# A minibinder for S-adenosylmethionine decarboxylase

A phenylalanine at the end of a β-strand is the landmark of this site on a Flavobacteriaceae S-adenosylmethionine decarboxylase. The starting 94-residue minibinder laid two helices over the surrounding sheet and paired its own strand with the sheet's edge. All structures and binding outcomes here were predicted by computer, not measured.

Target sequence: MPDKIISKTIEAKIYSFNIWIEETEAVNLKTIFEGLLKKSAFNILKFSDYHFPIKGYTCFWLLAESHLAIHTFPDDKKSYVELSSCNKEKLDVFVNTLKNIEF

Starting binder: DVQERTFRFKDEGGSGSLLLLLVALVAHSFARMFLQYFHRSGEVSEEDLEEFLDFALDILYSIAGDGPDDPDFVELLEQFKARIYEVYRRLRSQ

This is the structural model for those sequences.
Amino acid sequence: MPDKIISKTIEAKIYSFNIWIEETEAVNLKTIFEGLLKKSAFNILKFSDYHFPIKGYTCFWLLAESHLAIHTFPDDKKSYVELSSCNKEKLDVFVNTLKNIEF
Amino acid sequence: DVQERTFRFKDEGGSGSLLLLLVALVAHSFARMFLQYFHRSGEVSEEDLEEFLDFALDILYSIAGDGPDDPDFVELLEQFKARIYEVYRRLRSQ
């Protein structure tokens, strides 16, 4: 019994990507990155965001077994982008497309 | 850089375990973000802490869906909150 449970262990590989970009405007971030998610065939389940007074803006896309988050730092004129996914192919398309964008 | 991480867990119905993994990943991401927002600013108030927790917890509960009473989910949330309060105390003491 215990050996069968151990032999049934599931492995999940998670791929993550992080980058600093120079765009901080919430409307631009939402438009650009939602477009990138759709082009990469990610399935967007939910979008949430919040403006932290003085500190910045955070937005979050819940994807099927993945997430994309962006955190802005307006005083530094940069934002932090964080994507994780179980799907390497979709993540690679996202990353390659993003690298062609000039901010 | 794309980074790969492998997670191992028992097959207990599949989707429930993967959902809990997503909760853990998002909670870890928010803990990192809390450090980035507030360590860099050098100032952290109780209001800053409350605003961040409200936003983060709303998202974590929304991922949990209809299972917020799951003991594993509750444990993850308590660990997340404990980590955020630990960071807050360290920043405040500076």

Mutations always refer to the binder. Each candidate was built from the best design so far and compared with it.

## The ends of the binder strand

The first candidate was V2T+D11Y. V2 had rested against target Y15 and L91, and D11 against target I10. It was a poorer predicted binder. T2 only grazed its surroundings, while Y11 made a backbone hydrogen bond to target K8. Losing valine's nonpolar contact may have outweighed that gain.

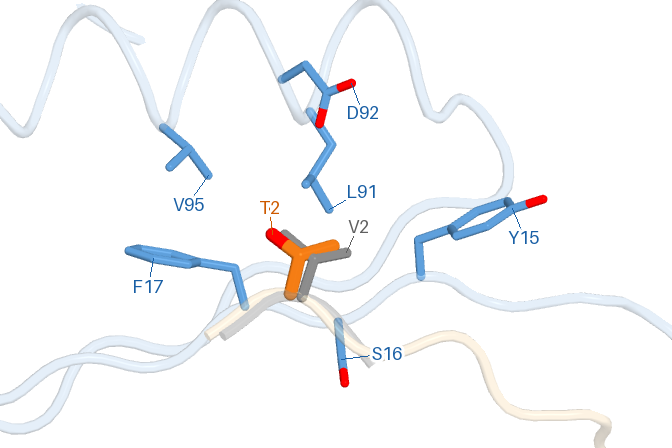
V2T near target Y15 and L91, with the old side chain gray, the new one orange and target residues blue. These views use one predicted model apiece and draw its polar contacts as dashes; the text counts only contacts that most of the models share.

## The helices around target F52

In E51L+F55R, E51 had touched target F52, and F55 had lain across target S48, D49, Y50, F52 and T58. The result was a much poorer predicted binder. L51 met target Y50, and R55 kept only a hydrogen bond to the target's D49 backbone. A flexible, charged chain probably could not replace the ring's broad packing.

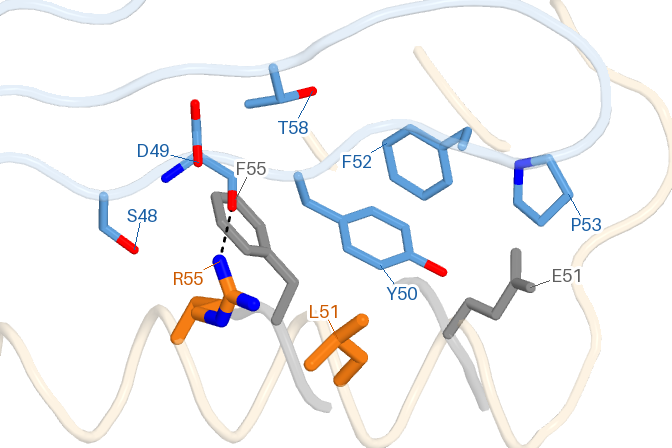
E51L+F55R beside target D49, Y50 and F52.

Y37M+F38E replaced two rings on the first helix. Y37 had contacted target F52, K55 and H71, and F38 had leaned on target K55. This made a poorer predicted binder. M37 retained target K55 and H71, but E38 found no stable partner. Removing both rings may have thinned the packing too far.

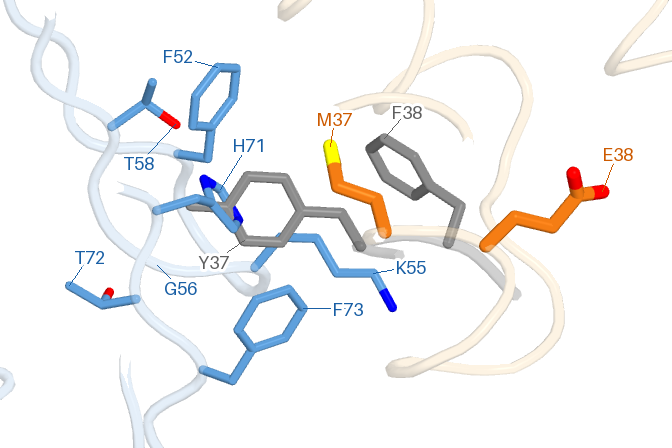
Y37M+F38E near target F52, K55 and H71.

## The strand, the first helix and its loop

Next came F9Y+R40Q. F9 had touched target I10 and A12, while R40 lay against target F73 and formed a salt bridge with target D76. Predicted binding was about the same. Y9 kept the backbone bond and packing with target I10, and Q40 hydrogen-bonded to target D76, suggesting that a neutral polar group sufficed.

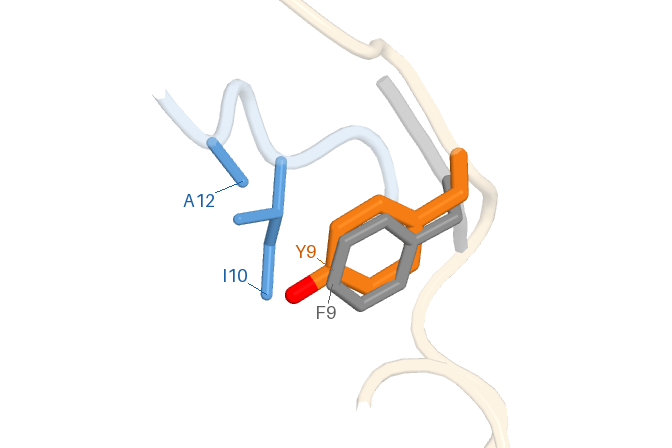
F9Y beside target I10 and A12.

K10E+L22Q changed a lysine without a steady partner and a leucine nestled against target L62 and S66. The candidate was a better predicted binder, and both mutations were carried forward. E10 hydrogen-bonded to target S7, Q22 bonded to the target's S66 backbone, and binder D58 gained a salt bridge with target K46. Polar side chains may suit these loops, though neither mutation was tested alone.

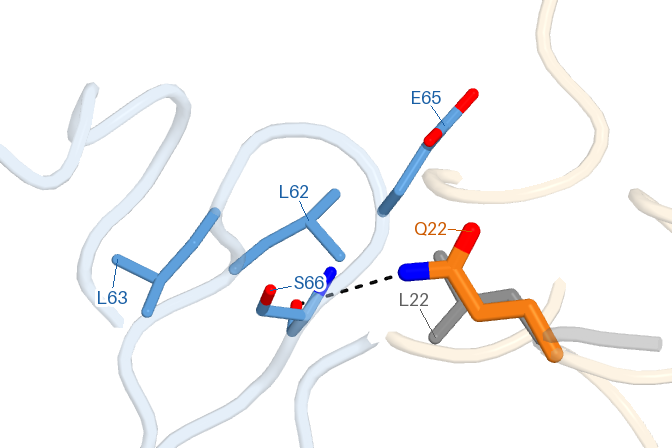
L22Q near target L62, E65 and S66.

## The sheet edge and the second helix

Before Q3F+D48N, Q3 had paired with target S16 through its backbone, and D48 had touched target I54. The candidate was neither a better nor a poorer predicted binder. F3 preserved the pairing, and N48 only brushed target P53 and I54. Main-chain bonding probably explains the tolerance at position 3.

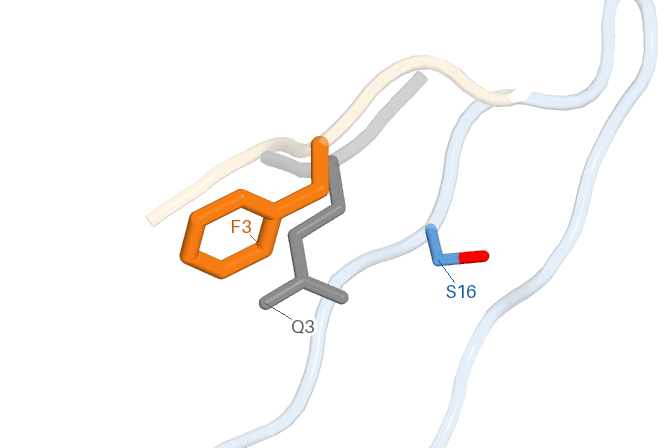
Q3F opposite target S16.

Q3E+F55H changed that strand position along with the ring spanning the target's S48–F52 stretch and T58. A much poorer predicted binder resulted. E3 still paired with target S16, but H55 no longer reached target F52 or T58. As with arginine, the likely cost was replacing a large hydrophobic ring with something polar.

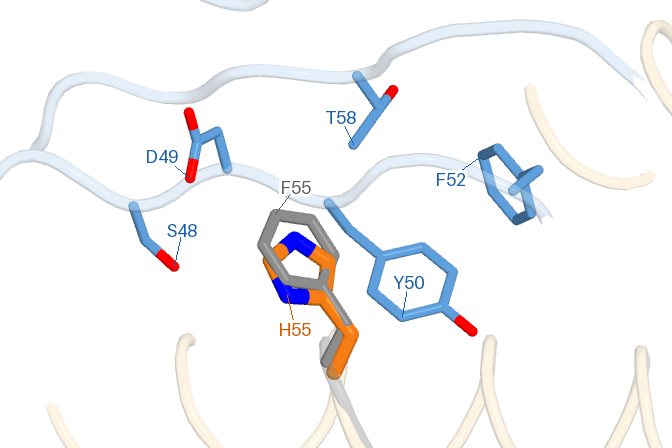
F55H against target S48, Y50, F52 and T58.

Q3R+E4Q again altered the partner of target S16, together with E4, which had a salt bridge to target K13 and touched target Y15. Predicted binding hardly moved. R3 held the backbone bond, and Q4 lay against both of E4's partners, so the salt bridge appeared dispensable.

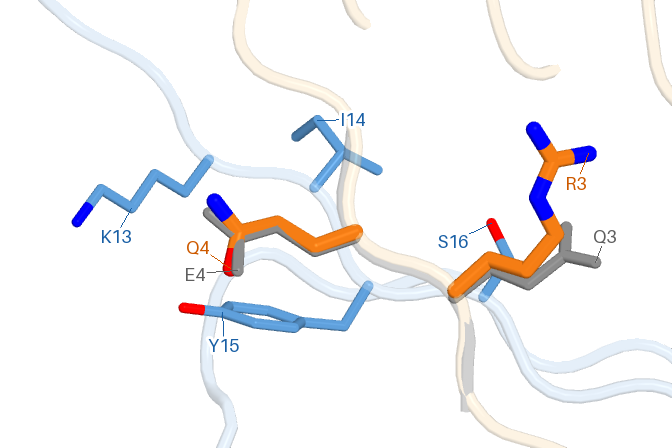
Q3R+E4Q along target K13, Y15 and S16.

## The N-terminus and the sheet face

V2E+D11Y+V26A combined changes to the strand and first helix. V2 had contacted target Y15 and L91, D11 target K8 and I10, and V26 target F60 and H67. It proved a poorer predicted binder. Y11 kept the old contacts, A26 lost target H67, and E2 moved toward target F17 and V95, close to the acidic D92. Repulsion and reduced packing could both have contributed.

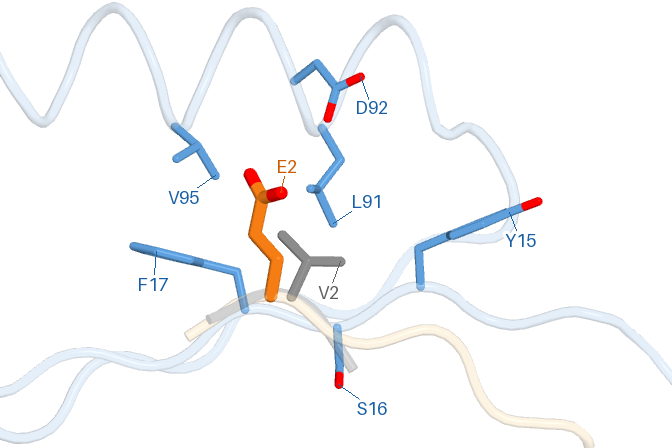
V2E among target Y15, F17, L91 and D92.

V2E+R5K+R40E also replaced the valine beside target Y15 and L91. R5 had paired with the target's I14 backbone, and R40 had bridged to target D76. This too was a poorer predicted binder. K5 maintained the pairing, while E40 gained a salt bridge with target K78 but sat near target D76. E2 again approached target D92, a plausible penalty.

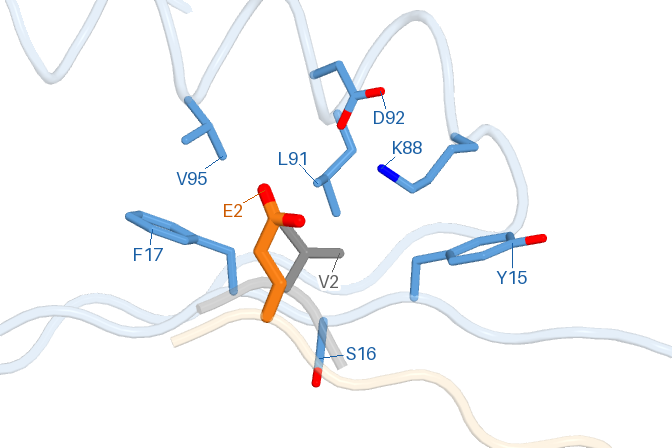
V2E near target F17, L91 and D92.

In R40E+I59L+S62K, R40 had engaged target F73 and D76, I59 had covered target S48 and F60, and S62 had hydrogen-bonded to target K46. The combination was a poorer predicted binder. E40 again lay between target D76 and K78, and L59 lost target S48. K62 touched target K46 without a hydrogen bond, and binder D58 lost its salt bridge there. Placing lysine beside lysine may have disrupted this polar cluster.

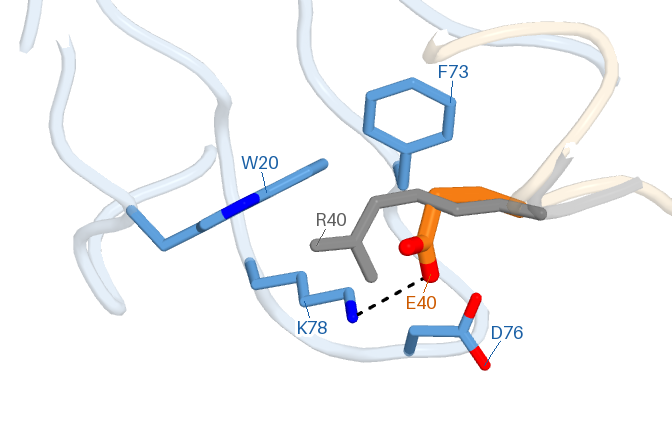
R40E near target F73, D76 and K78, with the old binder overlaid on the new pose.

R5I+R8K+M33S changed the backbone partner of target I14, an arginine salt-bridged to target E11, and a methionine lying on target T58 and H71. The outcome was a poorer predicted binder. I5 still paired, K8 touched target E11 without the bridge, and S33 hydrogen-bonded to target H71 but lost T58. Shorter side chains probably left the interface less well filled.

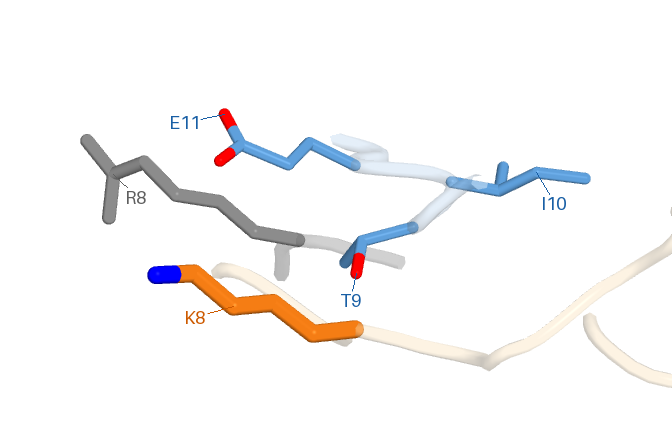
R8K beside target T9 and E11.

## The strand and the first helix's far end

F9L+Y37M removed two aromatics. F9 had paired with and touched target I10. Y37 now contacted target F52, I54 and G56, with hydrogen bonds to target T58 and the backbone of target Y57 and T72. This was a better predicted binder, and both mutations were kept. L9 retained the backbone bond and M37 touched target F52. The sparser contacts did not explain the gain. Y37M had fared worse alongside F38E, hinting that F38 mattered, although the background also differed.

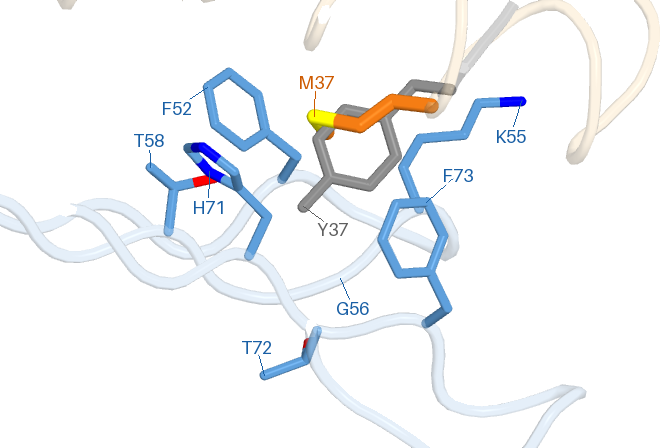
Y37M near target F52, T58 and H71.

E4N+R5H altered the salt bridge to target K13 and the backbone partner of target I14. It gave a poorer predicted binder. N4 touched target K13 and Y15, and H5 stayed paired. Since the earlier candidate with E4Q had tolerated losing that bridge, asparagine's low strand propensity or the loss of arginine seemed likelier causes.

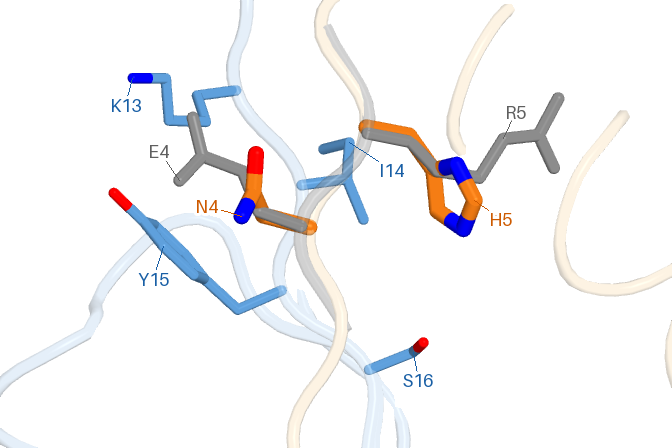
E4N+R5H along target K13, I14 and Y15.

## Polar contacts around the rim

Before R5D+Q22S+E51D, R5 had paired with target I14, Q22 had bonded to the target's S66 backbone, and E51 to target Y50. The candidate emerged as a much poorer predicted binder. D5 stayed paired, S22 lost steady contact, and D51 touched target Y50 and F52 without the hydrogen bond. The shortened side chains probably could not reach their bonding partners, and aspartate generally suits strands poorly.

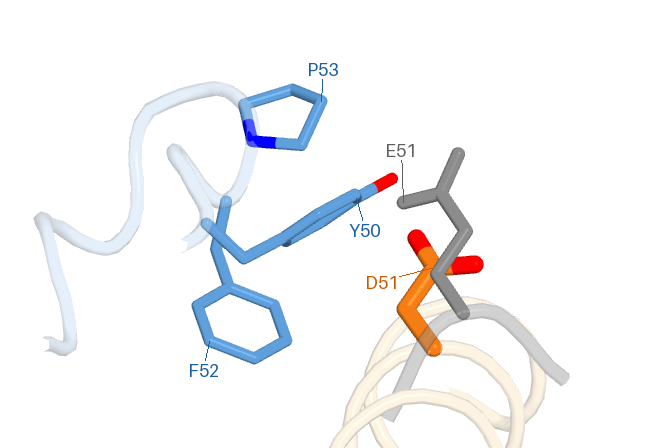
E51D beside target Y50 and F52.

R32Q+E43D replaced an arginine salt-bridged to target E82 and a glutamate that skimmed target K55. It was a comparable predicted binder. Q32 had no lasting partner and D43 remained peripheral, suggesting that this bridge contributed little.

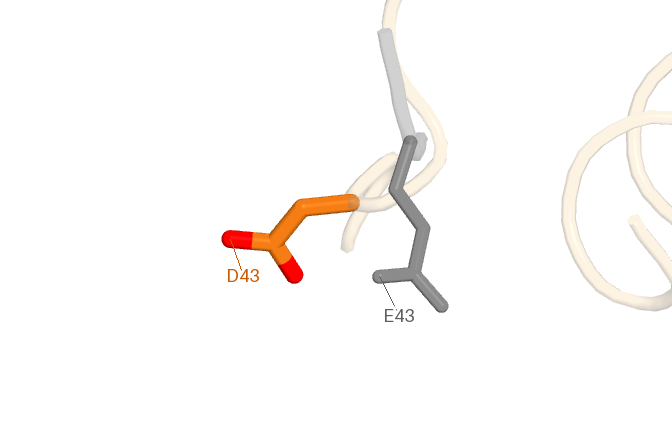
E43D, with no target residue close enough to be drawn.

In S17P+R40D+S41D, S17 had lacked a steady contact, R40 had engaged target F73 and D76, and S41 had touched target K55. This candidate was a better predicted binder and was retained. P17 settled against target I10, and binder M37 regained target H71, while neither aspartate held a contact. Proline may have stabilized the helix's start and added nonpolar packing, but its share could not be separated from the loop changes.

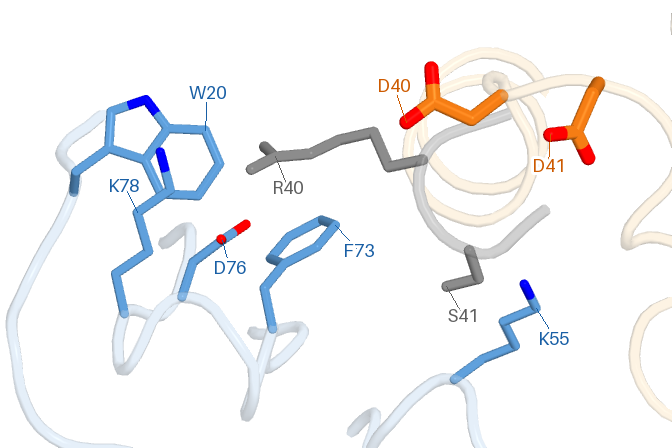
R40D+S41D with target K55, F73, D76 and K78.

## The resulting complex

The best design overall carried F9L, K10E, S17P, L22Q, Y37M, R40D and S41D. It was a much better predicted binder than the start, with a confidently modelled interface.

Final binder: DVQERTFRLEDEGGSGPLLLLQVALVAHSFARMFLQMFHDDGEVSEEDLEEFLDFALDILYSIAGDGPDDPDFVELLEQFKARIYEVYRRLRSQ

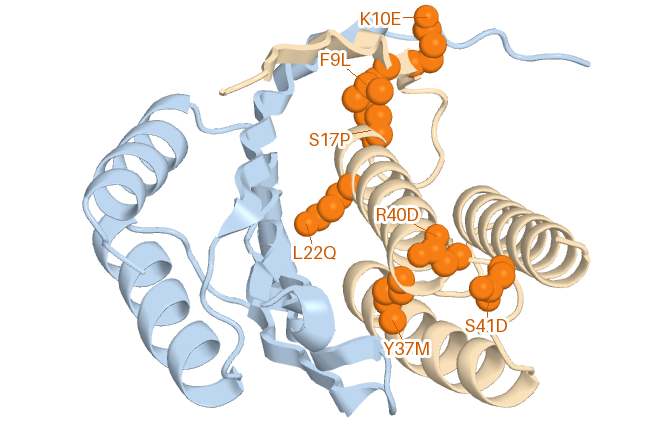
The final complex, with the target pale blue, the binder pale orange and side chains that differ from the start as orange spheres.

## What the target wants

The predictions favor a binder strand paired along target K8–S16, with hydrophobic helix faces covering the adjoining sheet. The clearest preference was for phenylalanine at binder position 55, against target Y50, F52 and T58. Binder V26, M33, M37, F38 and I59 extended that nonpolar surface, V2 met target Y15 and L91, and P17 met target I10.

At the rim, the predictions favor polar side chains of suitable reach: binder Q22 for the target's S66 backbone, E51 for target Y50, and D58 and S62 for target K46. Binder position 3 accepted varied side chains, and the salt bridges from binder E4, R32 and R40 appeared optional.

The predictions argue against polar replacements for binder F55, an acid near target D92, lysine beside target K46, and shortening binder Q22 or E51. Every candidate replacing binder R5 also fared worse, for reasons its contacts did not reveal. Because mutations always came in groups, these single-position preferences remain inferences.